# A minibinder against a transglutaminase-like protein

The target is a transglutaminase-like domain-containing protein from Gordonia hirsuta.

Target sequence: MLEPMPNSESPYTESAALLTSPPRPDSTEPTWFLDSDDPAIVEFAERVIADAGARTDRQKAVALFEAVRDDWRYDPYSITDQSERFRASAVLASEANWCVPKSVLLTAACRAAGIPAGVGFSDVRNHLQSEKLQALMGTDLFVYHGYSVIWLDGAWRKASPAFNRELCERFGTKMLEFDGESDALMHPYDVAGNRHMEYVRGHGSYDDLPFGQMITAIRQAYGPAVTAGVDGVVDQAFHG

Starting minibinder sequence: MSPKELFEELLKFISENSKSRKELISSLFIAHKLVTREKRKAKKKGNKKEEKEYEEFREIFRDVAIFLFML

Backbone model:
């Protein structure tokens, strides 16, 4: 029986170049992951922009950010090692996703609107809210948190569309707003004034998704079960 | 085994495999994947009651992961 999956590098370029200031022309062009020329991506971007009455690049980026943030539920269990599920068009067709693919979608939609954009990564420390959980979890980093990096008014702006409005309201975290002037990264304090998210170090901003690098880091930090498919789960308790 | 019995066994599995951050994350992801597989089986059999119960358990595991890992 032939299994379909050569799962590394075949349809995409392994290396991703760092963004420059000012942007290179590449930063508005499609890639295999950032398939901004896909008709569904173009239609999505055009519809969101039209519905918002957005006319400037700033207004367009804000509208696209809000749509991506809120129209896809954040679901950490959507993490996968299947590279095709990271294509912007695949993310657009999904019901829920996580920070990296949602940032790929936002980036591709910005490029479809003619706005230079890329994908950035940072390690983030999540400050747990109970002493018992902090003792168990420690102050461990969540590696390679992904966000979009968008060229607006002569500067790169970081915008994380990961956590949707309903989620933030349920868990008492401040929802990220993006005005196109300041970075929209997770707030260091929640609505009650407790420590929340701390951006510890950056891993750069890229003109394409550095997929192999990202997946390797995630597996090393969290173990292979995090990226495995449902049918690929191997566990001794599973068999008795 | 009923969906409730499976869910209780998965909670025990998570409890027994949560001595470190990496073990806790791994056991949560394994449990969620197993419930997802059982939901798919229930859907194929047309068992809407079980399908709904498994979906409810998937939602609980989602909330747990969000609480522990992303917030």
């Amino acid at each position: 029986m032939l299994e379909p999956m050569p799962n590394s590098e075949s349809p995409y370029t392994e290396s991703a170049a760092l963004l420059t200031s000012p942007p290179r022309p590449d930063s508005t062009e499609p890639t295999w992951f950032l398939d901004s020329d896909d008709p569904a991506i173009v239609e999505f971007a055009e519809r969101v922009i039209a519905d918002a009455g957005a006319r400037t690049d700033r207004q367009k980026a804000v509208a696209l950010f809000e749509a991506v943030r809120d129209d896809w539920r954040y679901d950490p269990y959507s993490i996968t090692d299947q590279s095709e599920r990271f294509r912007a068009s695949a993310v657009l067709a999904s019901e829920a996703n996580w920070c990296v693919p949602k940032s790929v979608l936002l980036t591709a939609a910005c490029r479809a609107a003619g706005i230079p954009a890329g994908v950035g990564f940072s390690d983030v420390r999540n400050h747990l809210q109970s002493e018992k959980l902090q003792a168990l979890m420690g102050t461990d980093l969540f590696v390679y948190h992904g966000y979009s990096v968008i060229w607006l008014d002569g500067a790169w702006r970081k915008a994380s569309p990961a956590f949707n409005r309903e989620l933030c309201e349920r868990f008492g975290t401040k929802m990220l707003e993006f005005d196109g002037e300041s970075d929209a990264l997770m707030h260091p304090y929640d609505v009650a004034g407790n420590r929340h998210m701390e951006y510890v170090r950056g891993h750069g901003s890229y003109d394409d998704l550095p997929f192999g690098q990202m997946i390797t880091a995630i597996r090393q930090a969290y173990g292979p079960a995090v990226t495995a498919g449902v049918d690929g789960v191997v566990d001794q308790a599973f068999h008795g | 085994m009923s969906p409730k019995e499976l869910f209780e066994e998965l909670l025990k599995f998570i409890s027994e495999n949560s001595k470190s951050r990496k073990e806790l994350i791994s056991s949560l992801f394994i449990a969620h994947k197993l419930v997802t597989r059982e939901k798919r089986k229930a859907k194929k059999k047309g068992n809407k009651k079980e399908e709904k119960e498994y979906e409810e358990f998937r939602e609980i595991f989602r909330d747990v992961a969000i609480f522990l890992f992303m917030l």

The site includes the target's segment R73 to I79, the stretch from N126 to F142, a helix bearing L167, R170 and F171, and the C-terminal region from Q220 onward. The binder meets it mainly through its second and third helices. Below, positions up to 71 belong to the binder and all higher ones to the target.

All structures and binding effects here are computed, and however reasonable they look, none has been measured. Each design is made from and compared with the baseline, the best design so far.

## Helix 3 and the binder's C-terminus

The first mutation, I66V, shortens an isoleucine lying against the target's P76, L167 and F171. It is predicted to stabilize the complex, and this design becomes the baseline. Valine keeps those neighbors and adds Y74, while the backbone of binder L68 gains a hydrogen bond to N126. A smaller hydrophobic side chain may let the helix settle more comfortably.

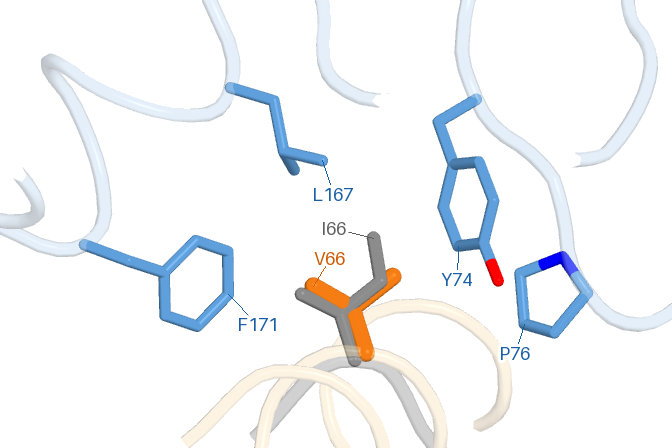
I66V, with the old side chain in gray, the new one in orange, and target residues Y74, P76, L167 and F171 in blue. These views use one predicted model apiece and draw its polar contacts as dashes; the description keeps to bonds found in a majority of the models.

E59S replaces the salt-bridge partner of target R73, and V66N changes the valine just installed. Together they are predicted to destabilize the complex. S59 has no steady contact, and N66 sits among P76, L167 and F171. Either the lost charge pair or a polar amide in nonpolar surroundings could be responsible.

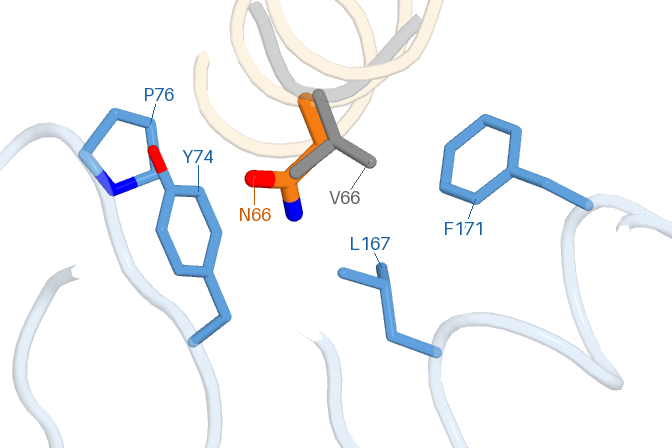
V66N among target residues Y74, P76, L167 and F171.

F69V and L71Q alter a ring resting on target F142 and a terminal leucine that only grazes N126, T173 and H196. The prediction is a less stable complex. V69 touches F142 and F163, and the Q71 backbone hydrogen-bonds to N126. These contacts may not repay the loss of hydrophobic bulk and of binder E59's salt bridge.

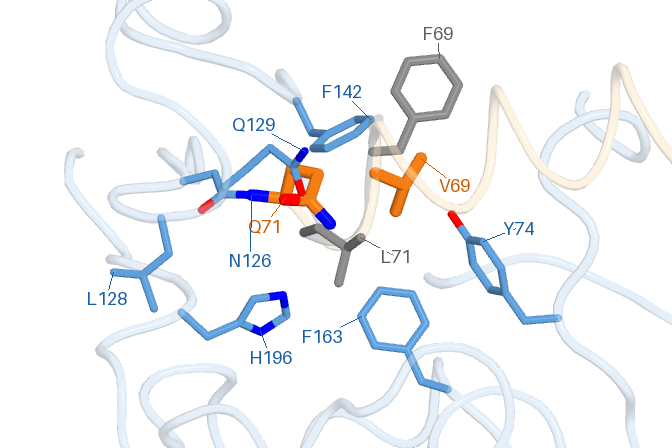
F69V and L71Q, with target residues including N126, F142, F163 and H196.

## The surfaces around target Y222 and Y77

Binder K22 lies against Y222 and hydrogen-bonds to the Q220 backbone, while F61 leans on Y77. The design carrying K22G and F61I is predicted to destabilize the complex. Glycine scarcely reaches the target, and I61 retains only a backbone hydrogen bond to Y77. Lost packing at either position could explain this, as could glycine's low helix propensity.

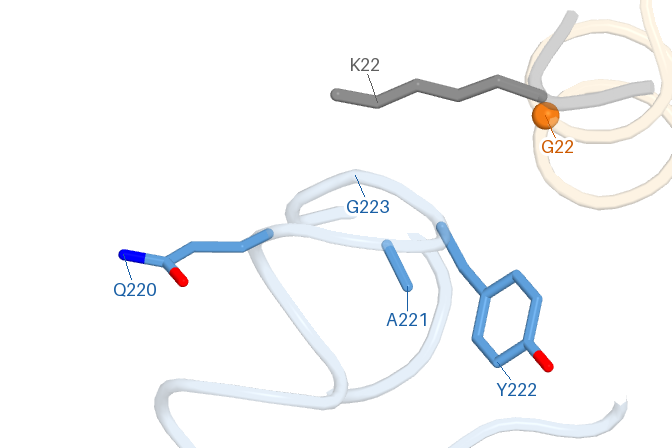
K22G beside target residues Q220 to G223.

F29D and I30V change the middle of helix 2, where F29 meets the target's P76, Y77 and V226, and I30 meets A225. This pair is predicted to destabilize the complex greatly. The binder can no longer be placed reliably, so its new contacts are unknown. Putting a charge into a hydrophobic patch is a plausible cause, although I30V may contribute.

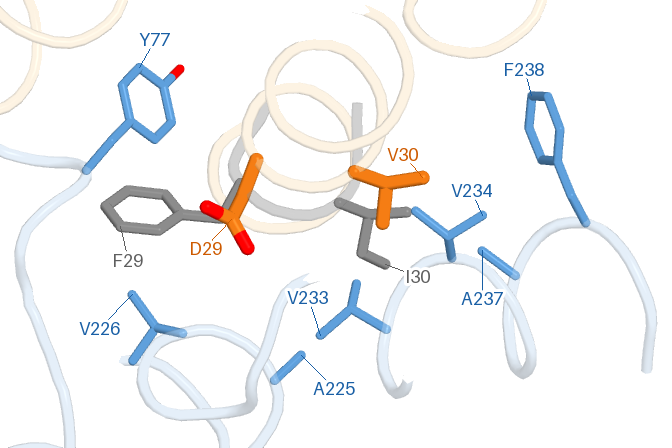
F29D and I30V, with target residues including Y77, A225, V226 and V233.

H32F exchanges a histidine that touches target Y77 for phenylalanine. Predicted stability is essentially unchanged, and the baseline keeps histidine. F32 also touches Y77, suggesting that either ring serves.

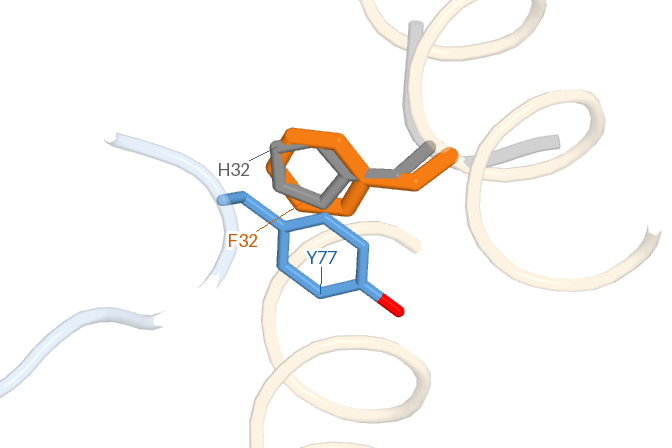
H32F next to target Y77.

The next design combines R62Y and A65G. R62 contacts the target's D75, Y77 and like-charged R73, while A65 contacts Y77. The pair is predicted neither to stabilize nor to destabilize the complex, and is set aside. Y62 lies along R73, D75, P76 and L167 and hydrogen-bonds to the Y74 backbone; the G65 backbone bonds to Y77. Relief of charge repulsion may be offset by placing glycine in a helix.

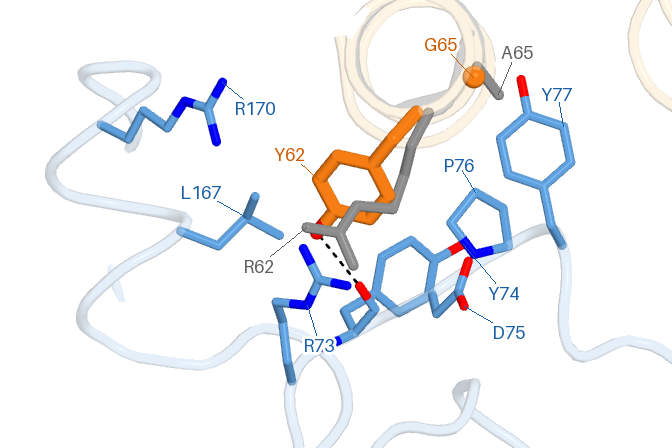
R62Y and A65G with target residues R73 to Y77, L167 and R170.

## The ends of helix 2 and the face of helix 3

R62Y now appears with R21Q. In the baseline, R21 touches the target's M137 and Y222, forms a salt bridge with D140 and bonds to the L141 backbone, while R62 remains near R73. These mutations are predicted to stabilize the complex, and both join I66V in the baseline. Q21 keeps the L141 bond, touches M137 and T139, and makes a backbone-to-backbone hydrogen bond with M137. Y62 again bonds to the Y74 backbone. The gain could reflect glutamine's fit, the removal of repulsion with A65 intact, or both.

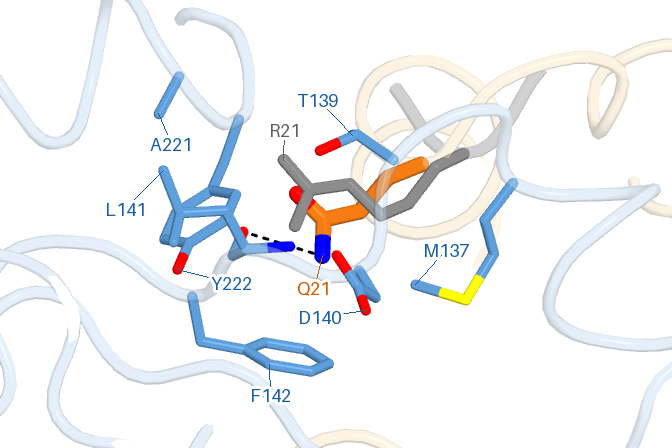
R21Q with target residues including M137, T139, D140 and L141.

Further along helix 2, L34T replaces a leucine in contact with target V234 and F238. No appreciable change in stability is predicted, so leucine stays. Threonine only brushes V233 and F238, which suggests that close packing here contributes little.

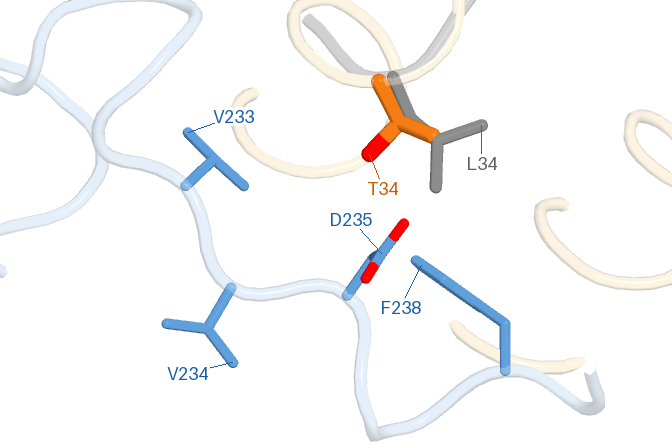
L34T near target residues V233, V234, D235 and F238.

S20G alters a loop serine at the fringe of target L136 and M137, and Q21D alters the glutamine bonded to M137 and L141. The design is predicted to destabilize the complex. G20 makes no lasting contact, D21 engages only T139, and binder K22 loses its bond to Q220. Aspartate may be too short, or unwelcome near the acidic D140, while glycine may loosen the loop.

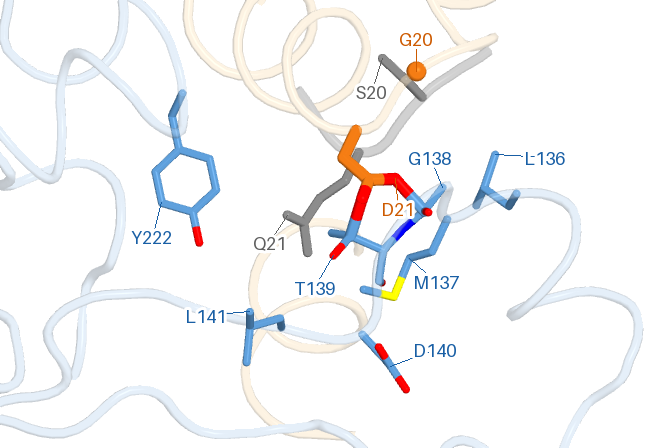
S20G and Q21D with target residues L136 to L141 and Y222.

R37Q and L68A act on different helices: R37 rests against target V230 and V234, and L68 against L133. The complex is predicted to be about as stable as before, and neither mutation is kept. Q37 hydrogen-bonds to the backbones of V230 and V233, and the A68 backbone bonds to N126. Polar contacts may compensate for the lost packing.

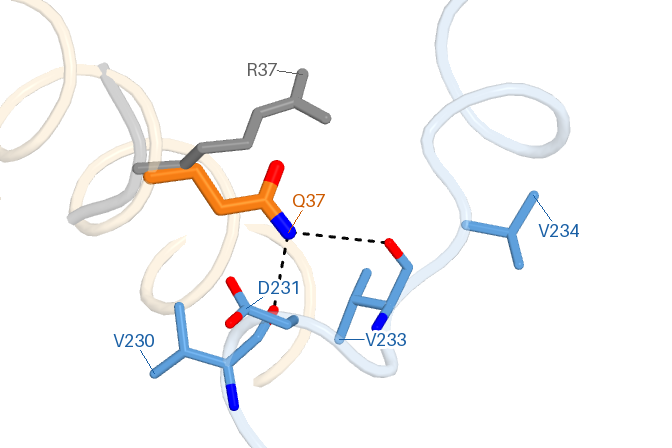
R37Q beside target residues V230, D231, V233 and V234.

## Around target P76

A65Y puts a large ring in place of a methyl group touching target P76 and Y77. Its predicted effect on stability is neutral, and alanine remains. Tyrosine meets the same residues, so the position appears to accept extra bulk without profiting from it.

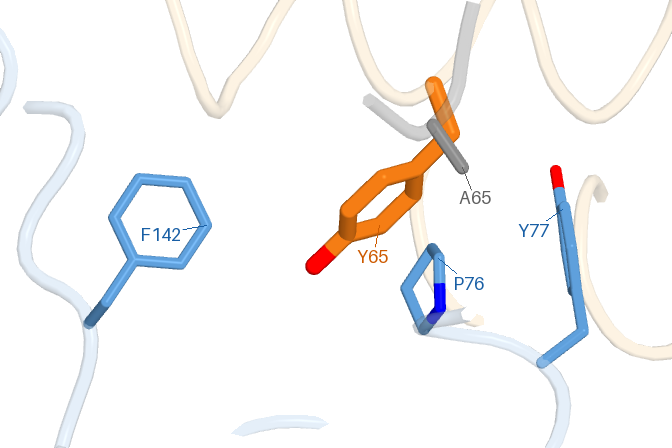
A65Y with target residues P76, Y77 and F142.

H32F returns alongside V66T, with H32 touching target Y77 and V66 touching Y74, L167 and F171. Destabilization of the complex is predicted. Both new residues keep those contacts, and T66 adds P76. Because H32F alone is neutral on an earlier baseline, threonine is the likelier cause. It resembles valine in shape, but its hydroxyl is probably costly to bury.

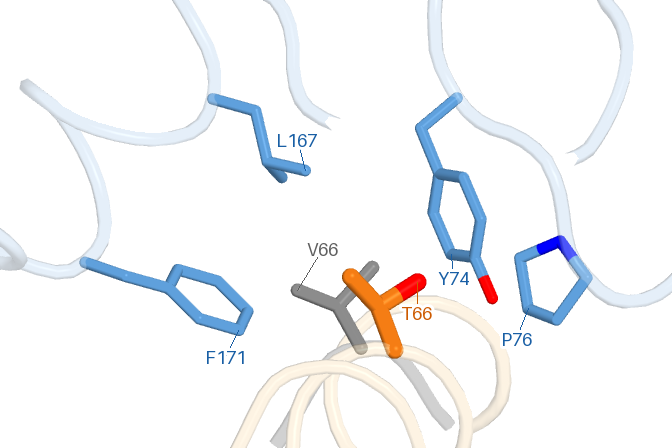
V66T among target residues Y74, P76, L167 and F171.

## The flanking helices and loops of the target

R37Y and L68I replace the arginine against target V230 and V234 and the leucine against L133. The combination is predicted to stabilize the complex and is carried into the baseline. Y37 lies on V234, while I68 contacts F142 and hydrogen-bonds through its backbone to Q129. Binder K33 also gains a bond to the V226 backbone. Since glutamine and alanine here are neutral, the benefit may come from better-fitting hydrophobic surfaces, but it cannot be assigned to either mutation.

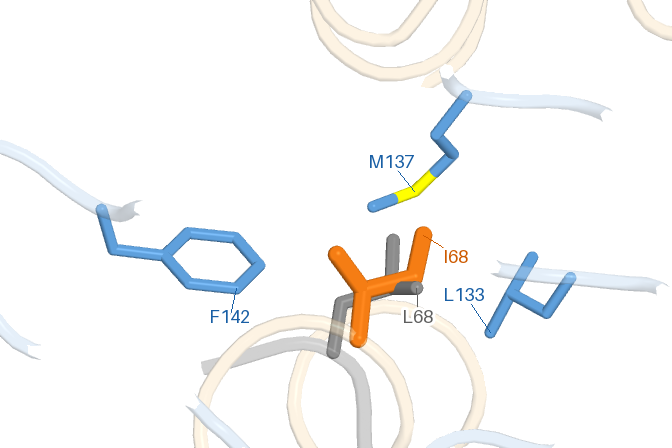
L68I with target residues L133, M137 and F142.

L28K changes a leucine in marginal contact with target Y77, and D63N changes an aspartate that forms a salt bridge with R170 and touches F171. A large destabilization of the complex is predicted. N63 still touches F171 but holds R170 by a hydrogen bond alone, while K28 merely skirts Y77 and M137. Binder Q21 also loses its hold on M137. The missing charge pair may matter, as may a new charge beside nonpolar groups.

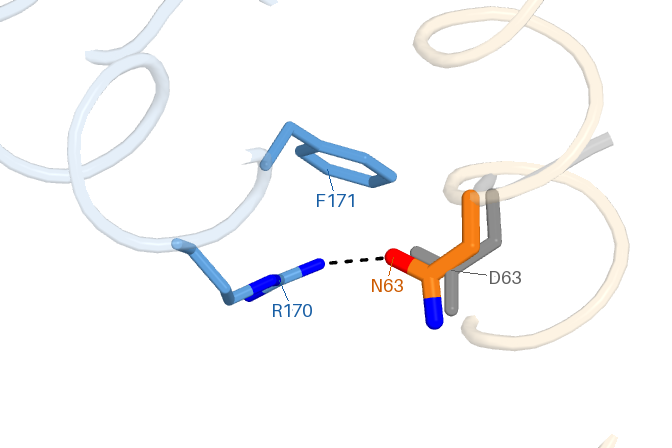
D63N with target residues R170 and F171.

S26N enlarges a serine that hardly reaches target Y222 and A225. The mutation leaves predicted stability about level and is not adopted. N26 touches G223, bonds to the A225 backbone and makes a backbone-to-backbone bond with Y222. The contacts do not explain why no benefit follows.

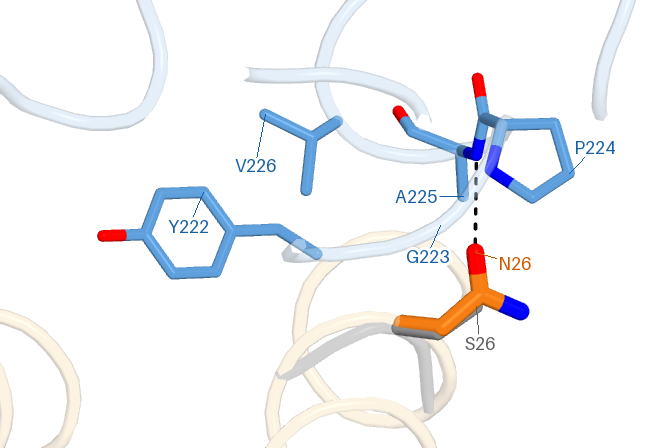
S26N beside target residues Y222 to V226.

## The whole interface

The best design carries R21Q, R37Y, R62Y, I66V and L68I, which together are predicted to stabilize the complex greatly relative to the start.

Final sequence: MSPKELFEELLKFISENSKSQKELISSLFIAHKLVTYEKRKAKKKGNKKEEKEYEEFREIFYDVAVFIFML

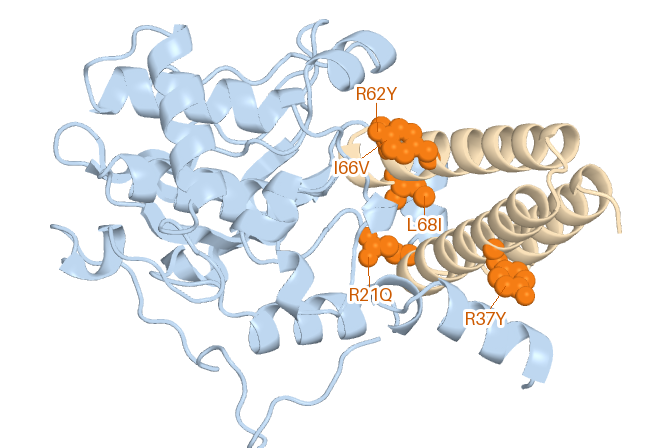
The final complex, with the target in pale blue, the binder in pale orange and the mutated side chains as orange spheres.

The predictions favor a hydrophobic center, with binder F29 against the target's P76, Y77 and V226, a small nonpolar valine at 66 against L167 and F171, and I68 and F69 against F142. Around it they favor glutamine at 21 and lysine at 22 for hydrogen bonds to the target backbone, tyrosine at 62 beside D75 and P76, tyrosine at 37 on V234, and aspartate at 63 opposite R170. Apart from valine at 66, these preferences rest on paired mutations.

Binder positions 26, 32, 34 and 65 tolerate the single substitutions tried. The predictions argue against polar side chains at 66 and, with the same caution about pairs, against aspartate at 21 or 29, glycine at 20 or 22, loss of the rings at 61 and 69, and lysine at 28 combined with a neutral residue at 63.